# Designing a nanobody against a bacterial mRNA interferase

The target is a bacterial mRNA interferase, or possibly one domain of it. The site combines helix, strand and loop residues from the middle of the chain with the last helix and tail.

Target sequence: MSSYLKLSVRQILSIKPSTPTINPQRGEIWWVNFDPSTGEEIKKTRPAVIITAPGMGRSQLKIVVPIIGWKPHYTKYLWMFKLSPSKTNGLTKESSADASQVKSISVQRFGKQIGIVTADELDNILAAVALVIGYNP

Starting nanobody: QLQLVESGGGLVQPGGSLRLSCEASGFTFSRLFFGWYRQAPGKQRELVAFITRESKANYADSVKGRFTISRDNAKNTVYLQMNSLRPEDTAIYYCAALSVGSTPFGFYWGKGTPVTVSS

Predicted starting complex, target first:
Amino acid sequence: MSSYLKLSVRQILSIKPSTPTINPQRGEIWWVNFDPSTGEEIKKTRPAVIITAPGMGRSQLKIVVPIIGWKPHYTKYLWMFKLSPSKTNGLTKESSADASQVKSISVQRFGKQIGIVTADELDNILAAVALVIGYNP
Amino acid sequence: QLQLVESGGGLVQPGGSLRLSCEASGFTFSRLFFGWYRQAPGKQRELVAFITRESKANYADSVKGRFTISRDNAKNTVYLQMNSLRPEDTAIYYCAALSVGSTPFGFYWGKGTPVTVSS
Repeated sequence: MSSYLKLSVRQILSIKPSTPTINPQRGEIWWVNFDPSTGEEIKKTRPAVIITAPGMGRSQLKIVVPIIGWKPHYTKYLWMFKLSPSKTNGLTKESSADASQVKSISVQRFGKQIGIVTADELDNILAAVALVIGYNP
Repeated sequence: QLQLVESGGGLVQPGGSLRLSCEASGFTFSRLFFGWYRQAPGKQRELVAFITRESKANYADSVKGRFTISRDNAKNTVYLQMNSLRPEDTAIYYCAALSVGSTPFGFYWGKGTPVTVSS
């Protein structure tokens, strides 16, 4: 006799997680735990914007750009994009997307969603990443 | 297709000035990011200046205070004002455009305009 015939609905539900699967999307800002890290790598739990390309499916890896507090001298750096607080992006202080810290991370590092960047904000962050990686074919 | 045409290069004495222009066509100009790159003989191509859609400009350390990038969306033109020119500024200067988030996606180059600073 197959074990499938003996499983209750409750047993089937308890075998499969009932918790929603997290799948952060391009343009969203989430809290991300960057620890452990080494050297000059971004540390601590910080906001980050997801830049993973559309159509990458439900990969357990997401490409993100960390967000740090703004400092005036960041205007000197091509890889820094200023993000001002807005209702939609959910940031609470003047911030910067640091494209030099772009990285692939596990979805397990994600905390709560903070907000979403505008299309123009996302395009500027993507341009900063293109510059940092030397995209000039 | 997106086309970039540089002009304004030439021969200039040290301490002189030149203004380079880059006219863009075949795409919506206001949606593009622009840069000026240069390549001296025997050297790698290097970024000189970059300008965002919002006209925020950034410069290589070697040119800060001497060069100014600007854009005129009405004329579909990007400029590089080069002041206090030095022999080490001698290179072929390339206009470049970056399109992200729209079509055509990619990084596009002009043919270049030569600049010679004669010592």

Numbering runs sequentially along each chain rather than following an antibody scheme. Every structure and outcome here is computed, with no experimental confirmation. Each design edits the best nanobody so far, called the working design.

## The three binding loops

Problem: The starting nanobody has no reliable placement on the target, so its contacts are unknown. Would R31H in CDR1 plus F105S in CDR3 make predicted binding worse or better?

Solution: Worse. The placement stays uncertain, leaving no contacts to explain why.

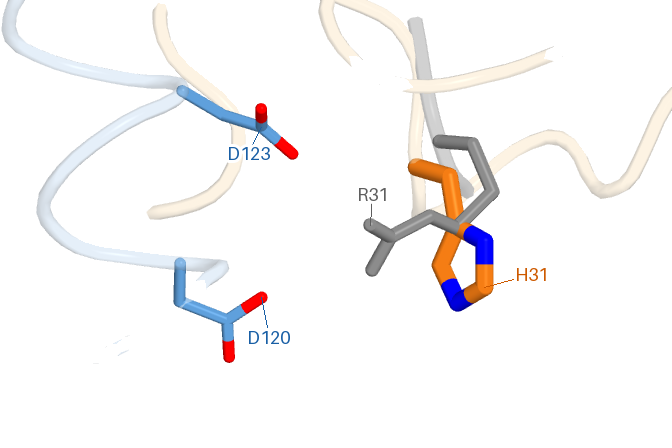
Binder edit R31H near target D120 and D123, with the old side chain gray, the new one orange and target residues blue. Only one of the repeated predictions is pictured each time, with dashes for its possible hydrogen bonds; the discussion ignores those that don't recur across predictions.

Problem: Binder T52 in CDR2 also has no known contacts. Can you tell whether T52R improves predicted affinity?

Solution: Yes, predicted affinity improves, and T52R enters the working design. R52 lies against target F81 and hydrogen-bonds to target N124 and the backbones of L78 and N124. Arginine's reach and multiple hydrogen-bond donors probably anchor the loop.

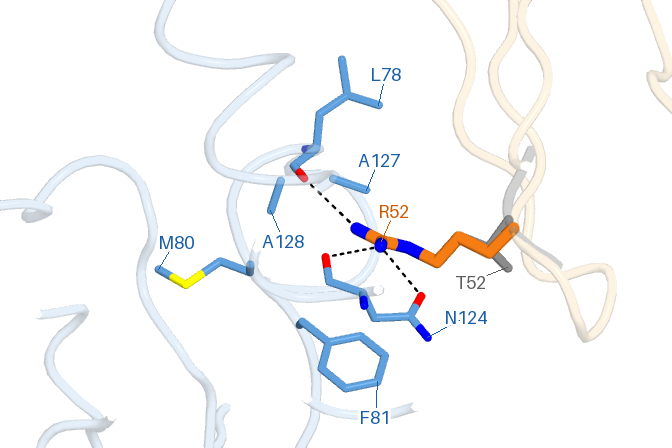
Binder edit T52R with target L78, F81 and N124.

Problem: Does R52N, replacing that link to target L78, F81 and N124, make a weaker predicted binder?

Solution: Yes, weaker in the model, and the placement becomes uncertain again. Asparagine can hydrogen-bond, but is uncharged and probably too short to bridge these partners.

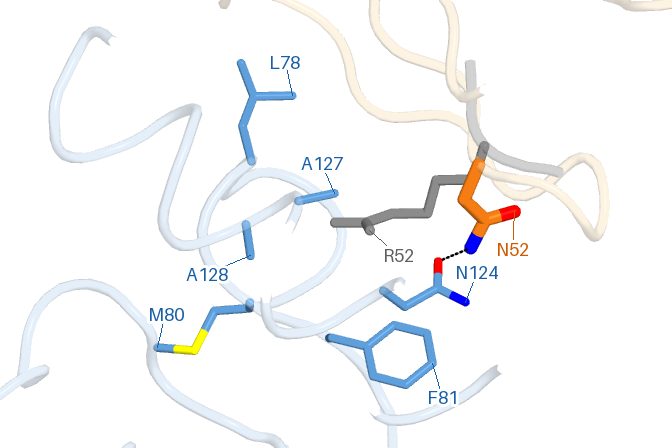
Binder edit R52N with target L78, F81 and N124.

Problem: Binder R53 in CDR2 forms salt bridges with target D120 and D123, while L98 in CDR3 rests on target A127 and A130. Does R53L with L98F hurt or help predicted binding?

Solution: It hurts badly, leaving no dependable complex. Leucine cannot pair with the acids, and phenylalanine may crowd the helix, but their effects cannot be separated.

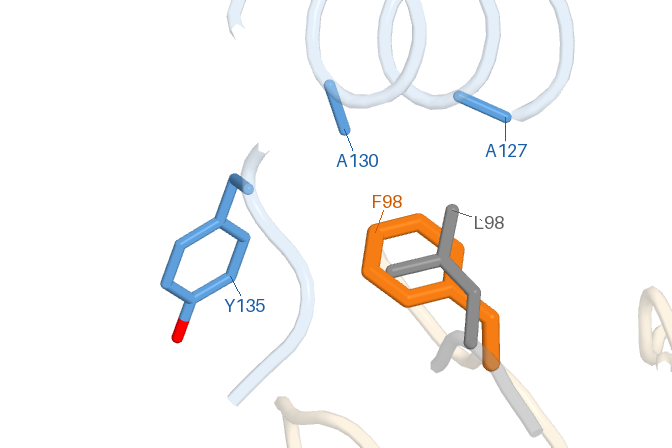
Binder edit L98F with target A127, A130 and Y135.

Problem: Binder F107 in CDR3 lies along target Y135, N136 and P137. Would F107W make modelled binding worse or better?

Solution: Better, and the edit is kept. W107 retains those contacts and hydrogen-bonds to the backbone of target Y135, while binder framework residue R45 gains a bond to the backbone of target N136. Tryptophan's broader ring and NH donor probably suit this tail.

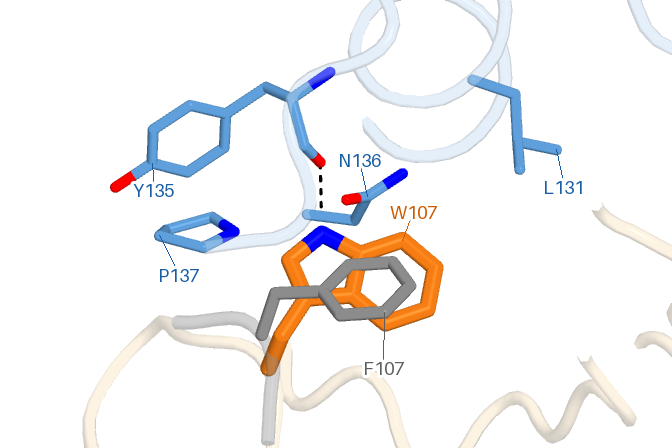
Binder edit F107W with target L131, Y135, N136 and P137.

## Around CDR2

Problem: Binder R52 hydrogen-bonds to target L78 and N124, and F105 in CDR3 touches target Y135. Can you tell whether R52Q with F105W improves predicted affinity?

Solution: No, predicted affinity drops sharply, and no clear binding position remains. Glutamine lacks arginine's charge and reach, which fits the R52N result, though the larger ring at 105 may contribute.

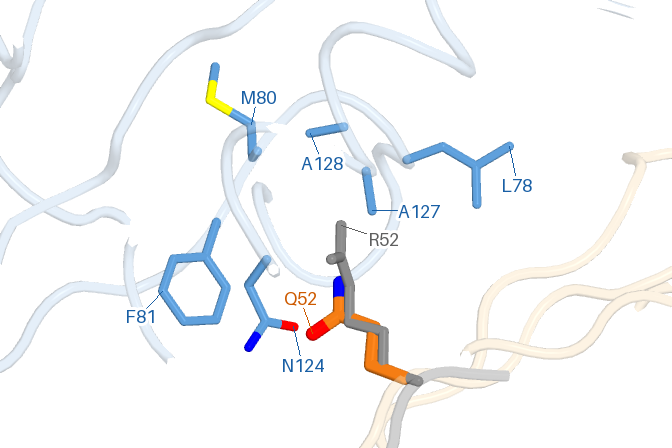
Binder edit R52Q with target L78, F81 and N124.

Problem: Binder F50 in CDR2 sits against target L131. Does F50V weaken predicted binding?

Solution: Yes, greatly, and the nanobody is no longer reliably placed. Valine is also hydrophobic, but probably too small to fill the ring's space.

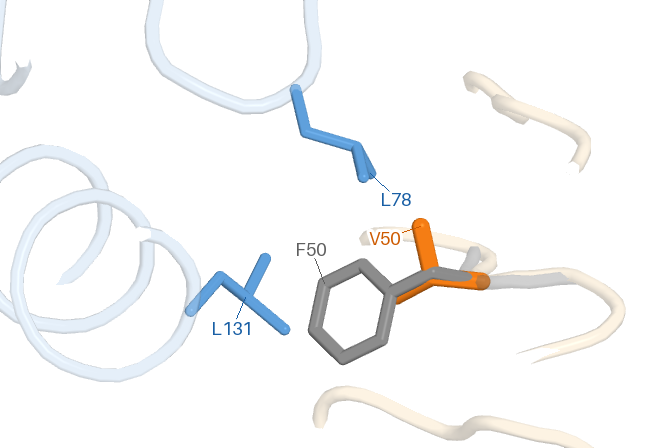
Binder edit F50V, overlaid on the earlier design's pose, with target L78 and L131.

Problem: Binder F50 touches target L131, and binder R53 pairs with target D120 and D123. Does F50Y with R53N hurt or help computed binding?

Solution: It hurts severely, with no trustworthy pose. Asparagine cannot form salt bridges, and tyrosine may push a hydroxyl into a greasy contact. Either could be responsible.

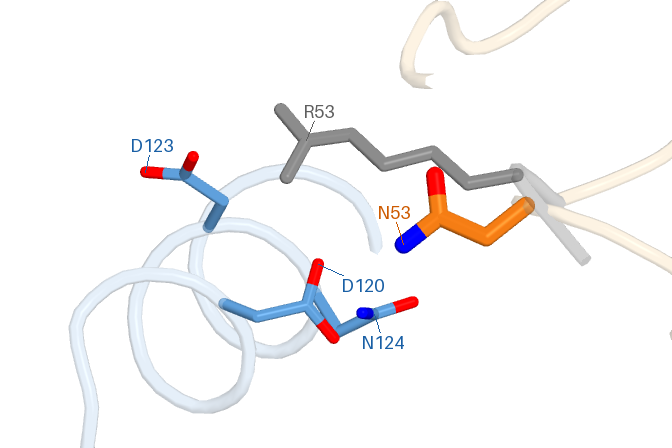
Binder edit R53N, overlaid on the earlier design's pose, with target D120, D123 and N124.

Problem: Binder N58 in CDR2 hydrogen-bonds to the backbone of target T75 and touches target L78. Would N58A make predicted binding worse or better?

Solution: Worse. A58 still touches target L78 but loses the hydrogen bond, and binder R52 trades its bonds to target N124 for one to the backbone of target M80. Asparagine may help align the whole loop. The working design still carries just T52R and F107W.

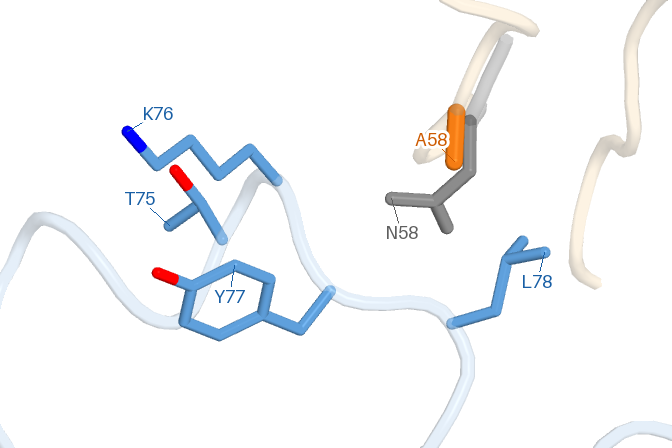
Binder edit N58A with target T75, K76, Y77 and L78.

## Around CDR3

Problem: Binder V100 in CDR3 nestles against target D123 and L126. Can you tell whether V100H improves predicted affinity?

Solution: No, predicted affinity falls steeply, and the complex becomes uncertain. Histidine is larger and more polar, and probably fits poorly against this stretch of helix.

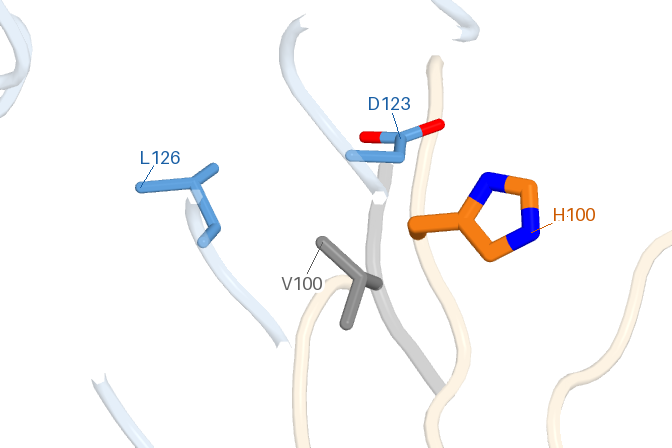
Binder edit V100H with target D123 and L126.

Problem: Neither binder S55 in CDR2 nor P104 in CDR3 touches the target consistently. Does S55G with P104R make a weaker predicted binder?

Solution: No, a stronger one in the model, and both edits are kept. Neither new residue makes a lasting contact, so contacts do not explain the gain. Loop flexibility or overall charge might matter.

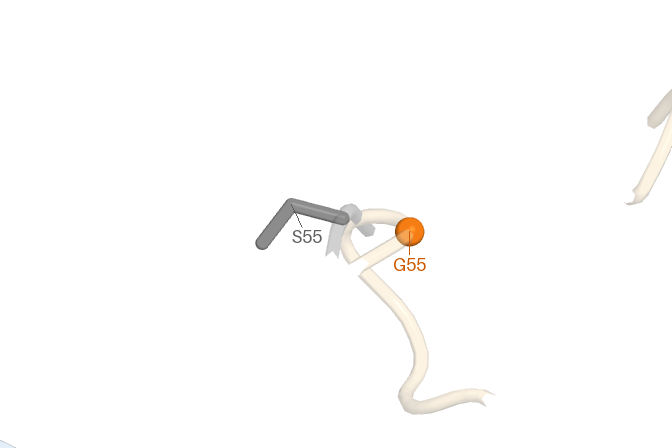
Binder edit S55G, with no target residue close enough to draw.

Problem: Binder G101 in CDR3 only grazes target D123. Does G101Q hurt or help predicted binding?

Solution: It hurts a great deal. Q101 finds no consistent partner, and although binder V100 gains contact with target A127, binder R31 loses its salt bridge to target D120. The added side chain may shift the loops.

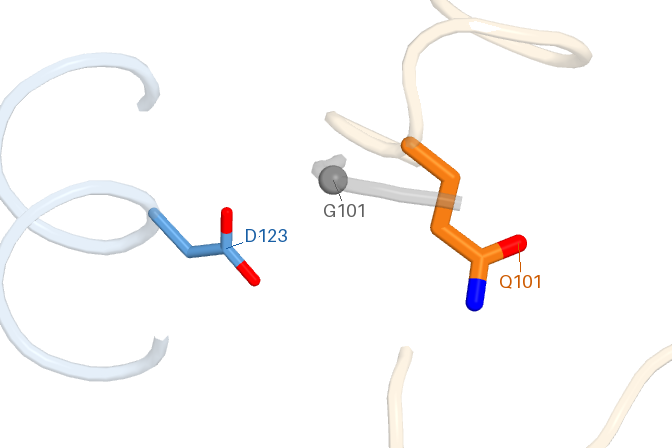
Binder edit G101Q with target D123.

Problem: At the same glycine beside target D123, would G101S make modelled binding worse or better?

Solution: Worse. S101 has no stable contact, and binder V100 again reaches target A127, while binder W107 loses contact with target P137. In this version of the loop, even a small side chain may disturb the shape.

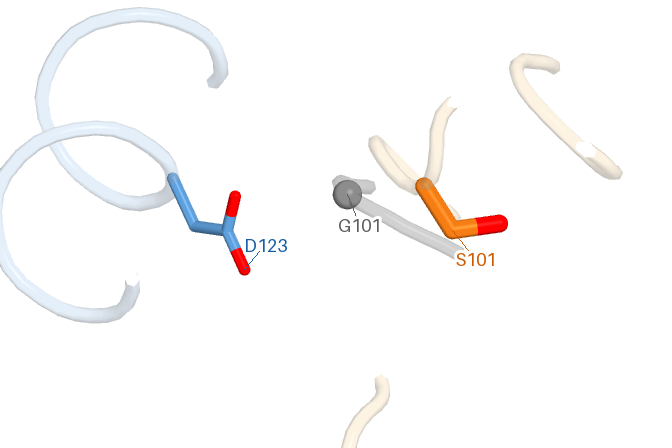
Binder edit G101S with target D123.

Problem: Binder S99 in CDR3 has no regular target partner, and G101 brushes target D123. Can you tell whether S99L with G101S improves predicted affinity?

Solution: Yes, predicted affinity improves, and both join the working design. L99 makes no lasting target contact and S101 only skims target D123, but binder F105 now reaches target A130. Since G101S alone does worse, S99L makes the difference in this pairing, perhaps by reshaping the loop. Its effect without G101S is untested.

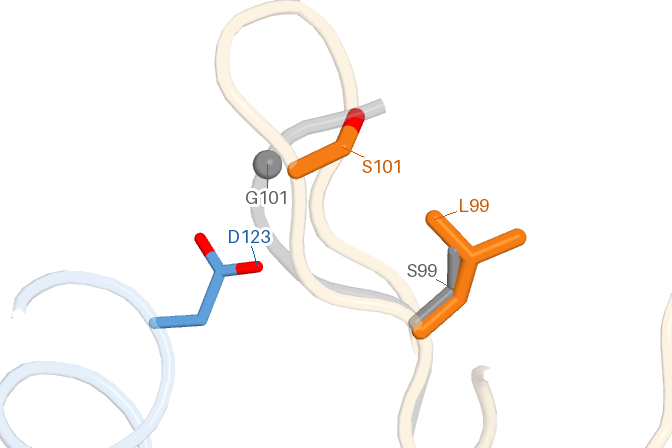
Binder edits S99L and G101S with target D123.

Problem: Binder W107 in CDR3 contacts target L131, Y135, N136 and P137, and hydrogen-bonds to the Y135 backbone. Does W107N weaken predicted binding?

Solution: Yes, by a wide margin, and no reliable placement survives. Asparagine can donate hydrogen bonds too, so the missing aromatic surface is the likely cause.

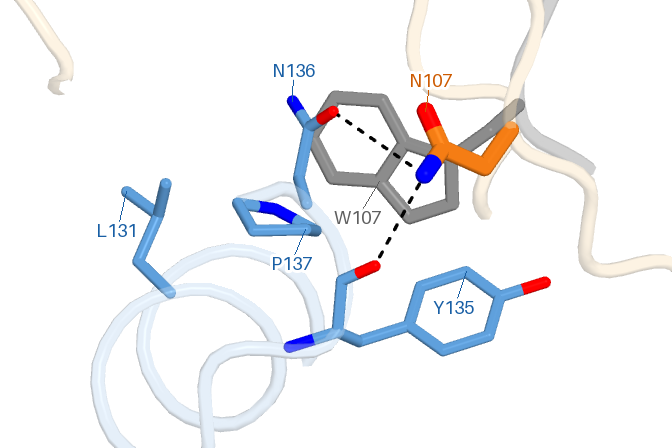
Binder edit W107N with target L131, Y135, N136 and P137.

## The whole interface

The best design carries T52R, S55G, S99L, G101S, P104R and F107W. It is predicted to bind far better than the start, with a confidently modelled interface.

Final sequence: QLQLVESGGGLVQPGGSLRLSCEASGFTFSRLFFGWYRQAPGKQRELVAFIRREGKANYADSVKGRFTISRDNAKNTVYLQMNSLRPEDTAIYYCAALLVSSTRFGWYWGKGTPVTVSS

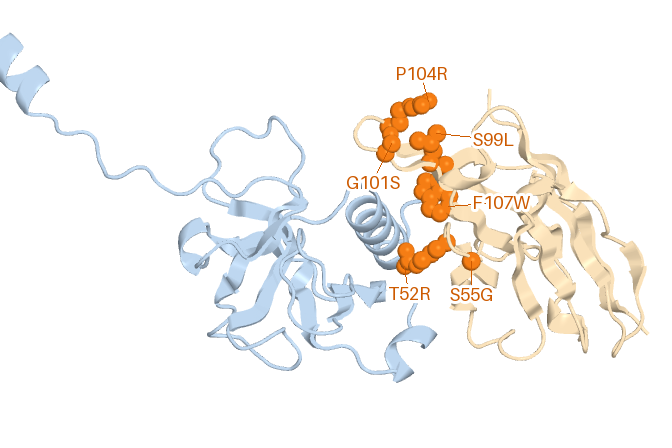
The final complex, with the target pale blue, the binder pale orange and side chains that differ from the start as orange spheres.

The predictions favor arginine at binder position 52, bridging target L78, F81 and N124, and asparagine at 58, bonding to the backbone of target T75. Binder R31 and R53 supply positive charge opposite target D120 and D123, though neither is edited alone.

For packing, they favor tryptophan at binder position 107 along the target's tail, phenylalanine at 50 against target L78 and L131, and compact valine at 100 against the helix. Binder L98 and F105 add hydrophobic contacts. Residues with little direct contact count too, with binder G55 plus R104 and L99 plus S101 favored as pairs.

The predictions argue against shortening binder residues 50, 52, 58 or 107, against bulky polar side chains at 100 or 101, and, more tentatively, against removing the charges that face the target's aspartates.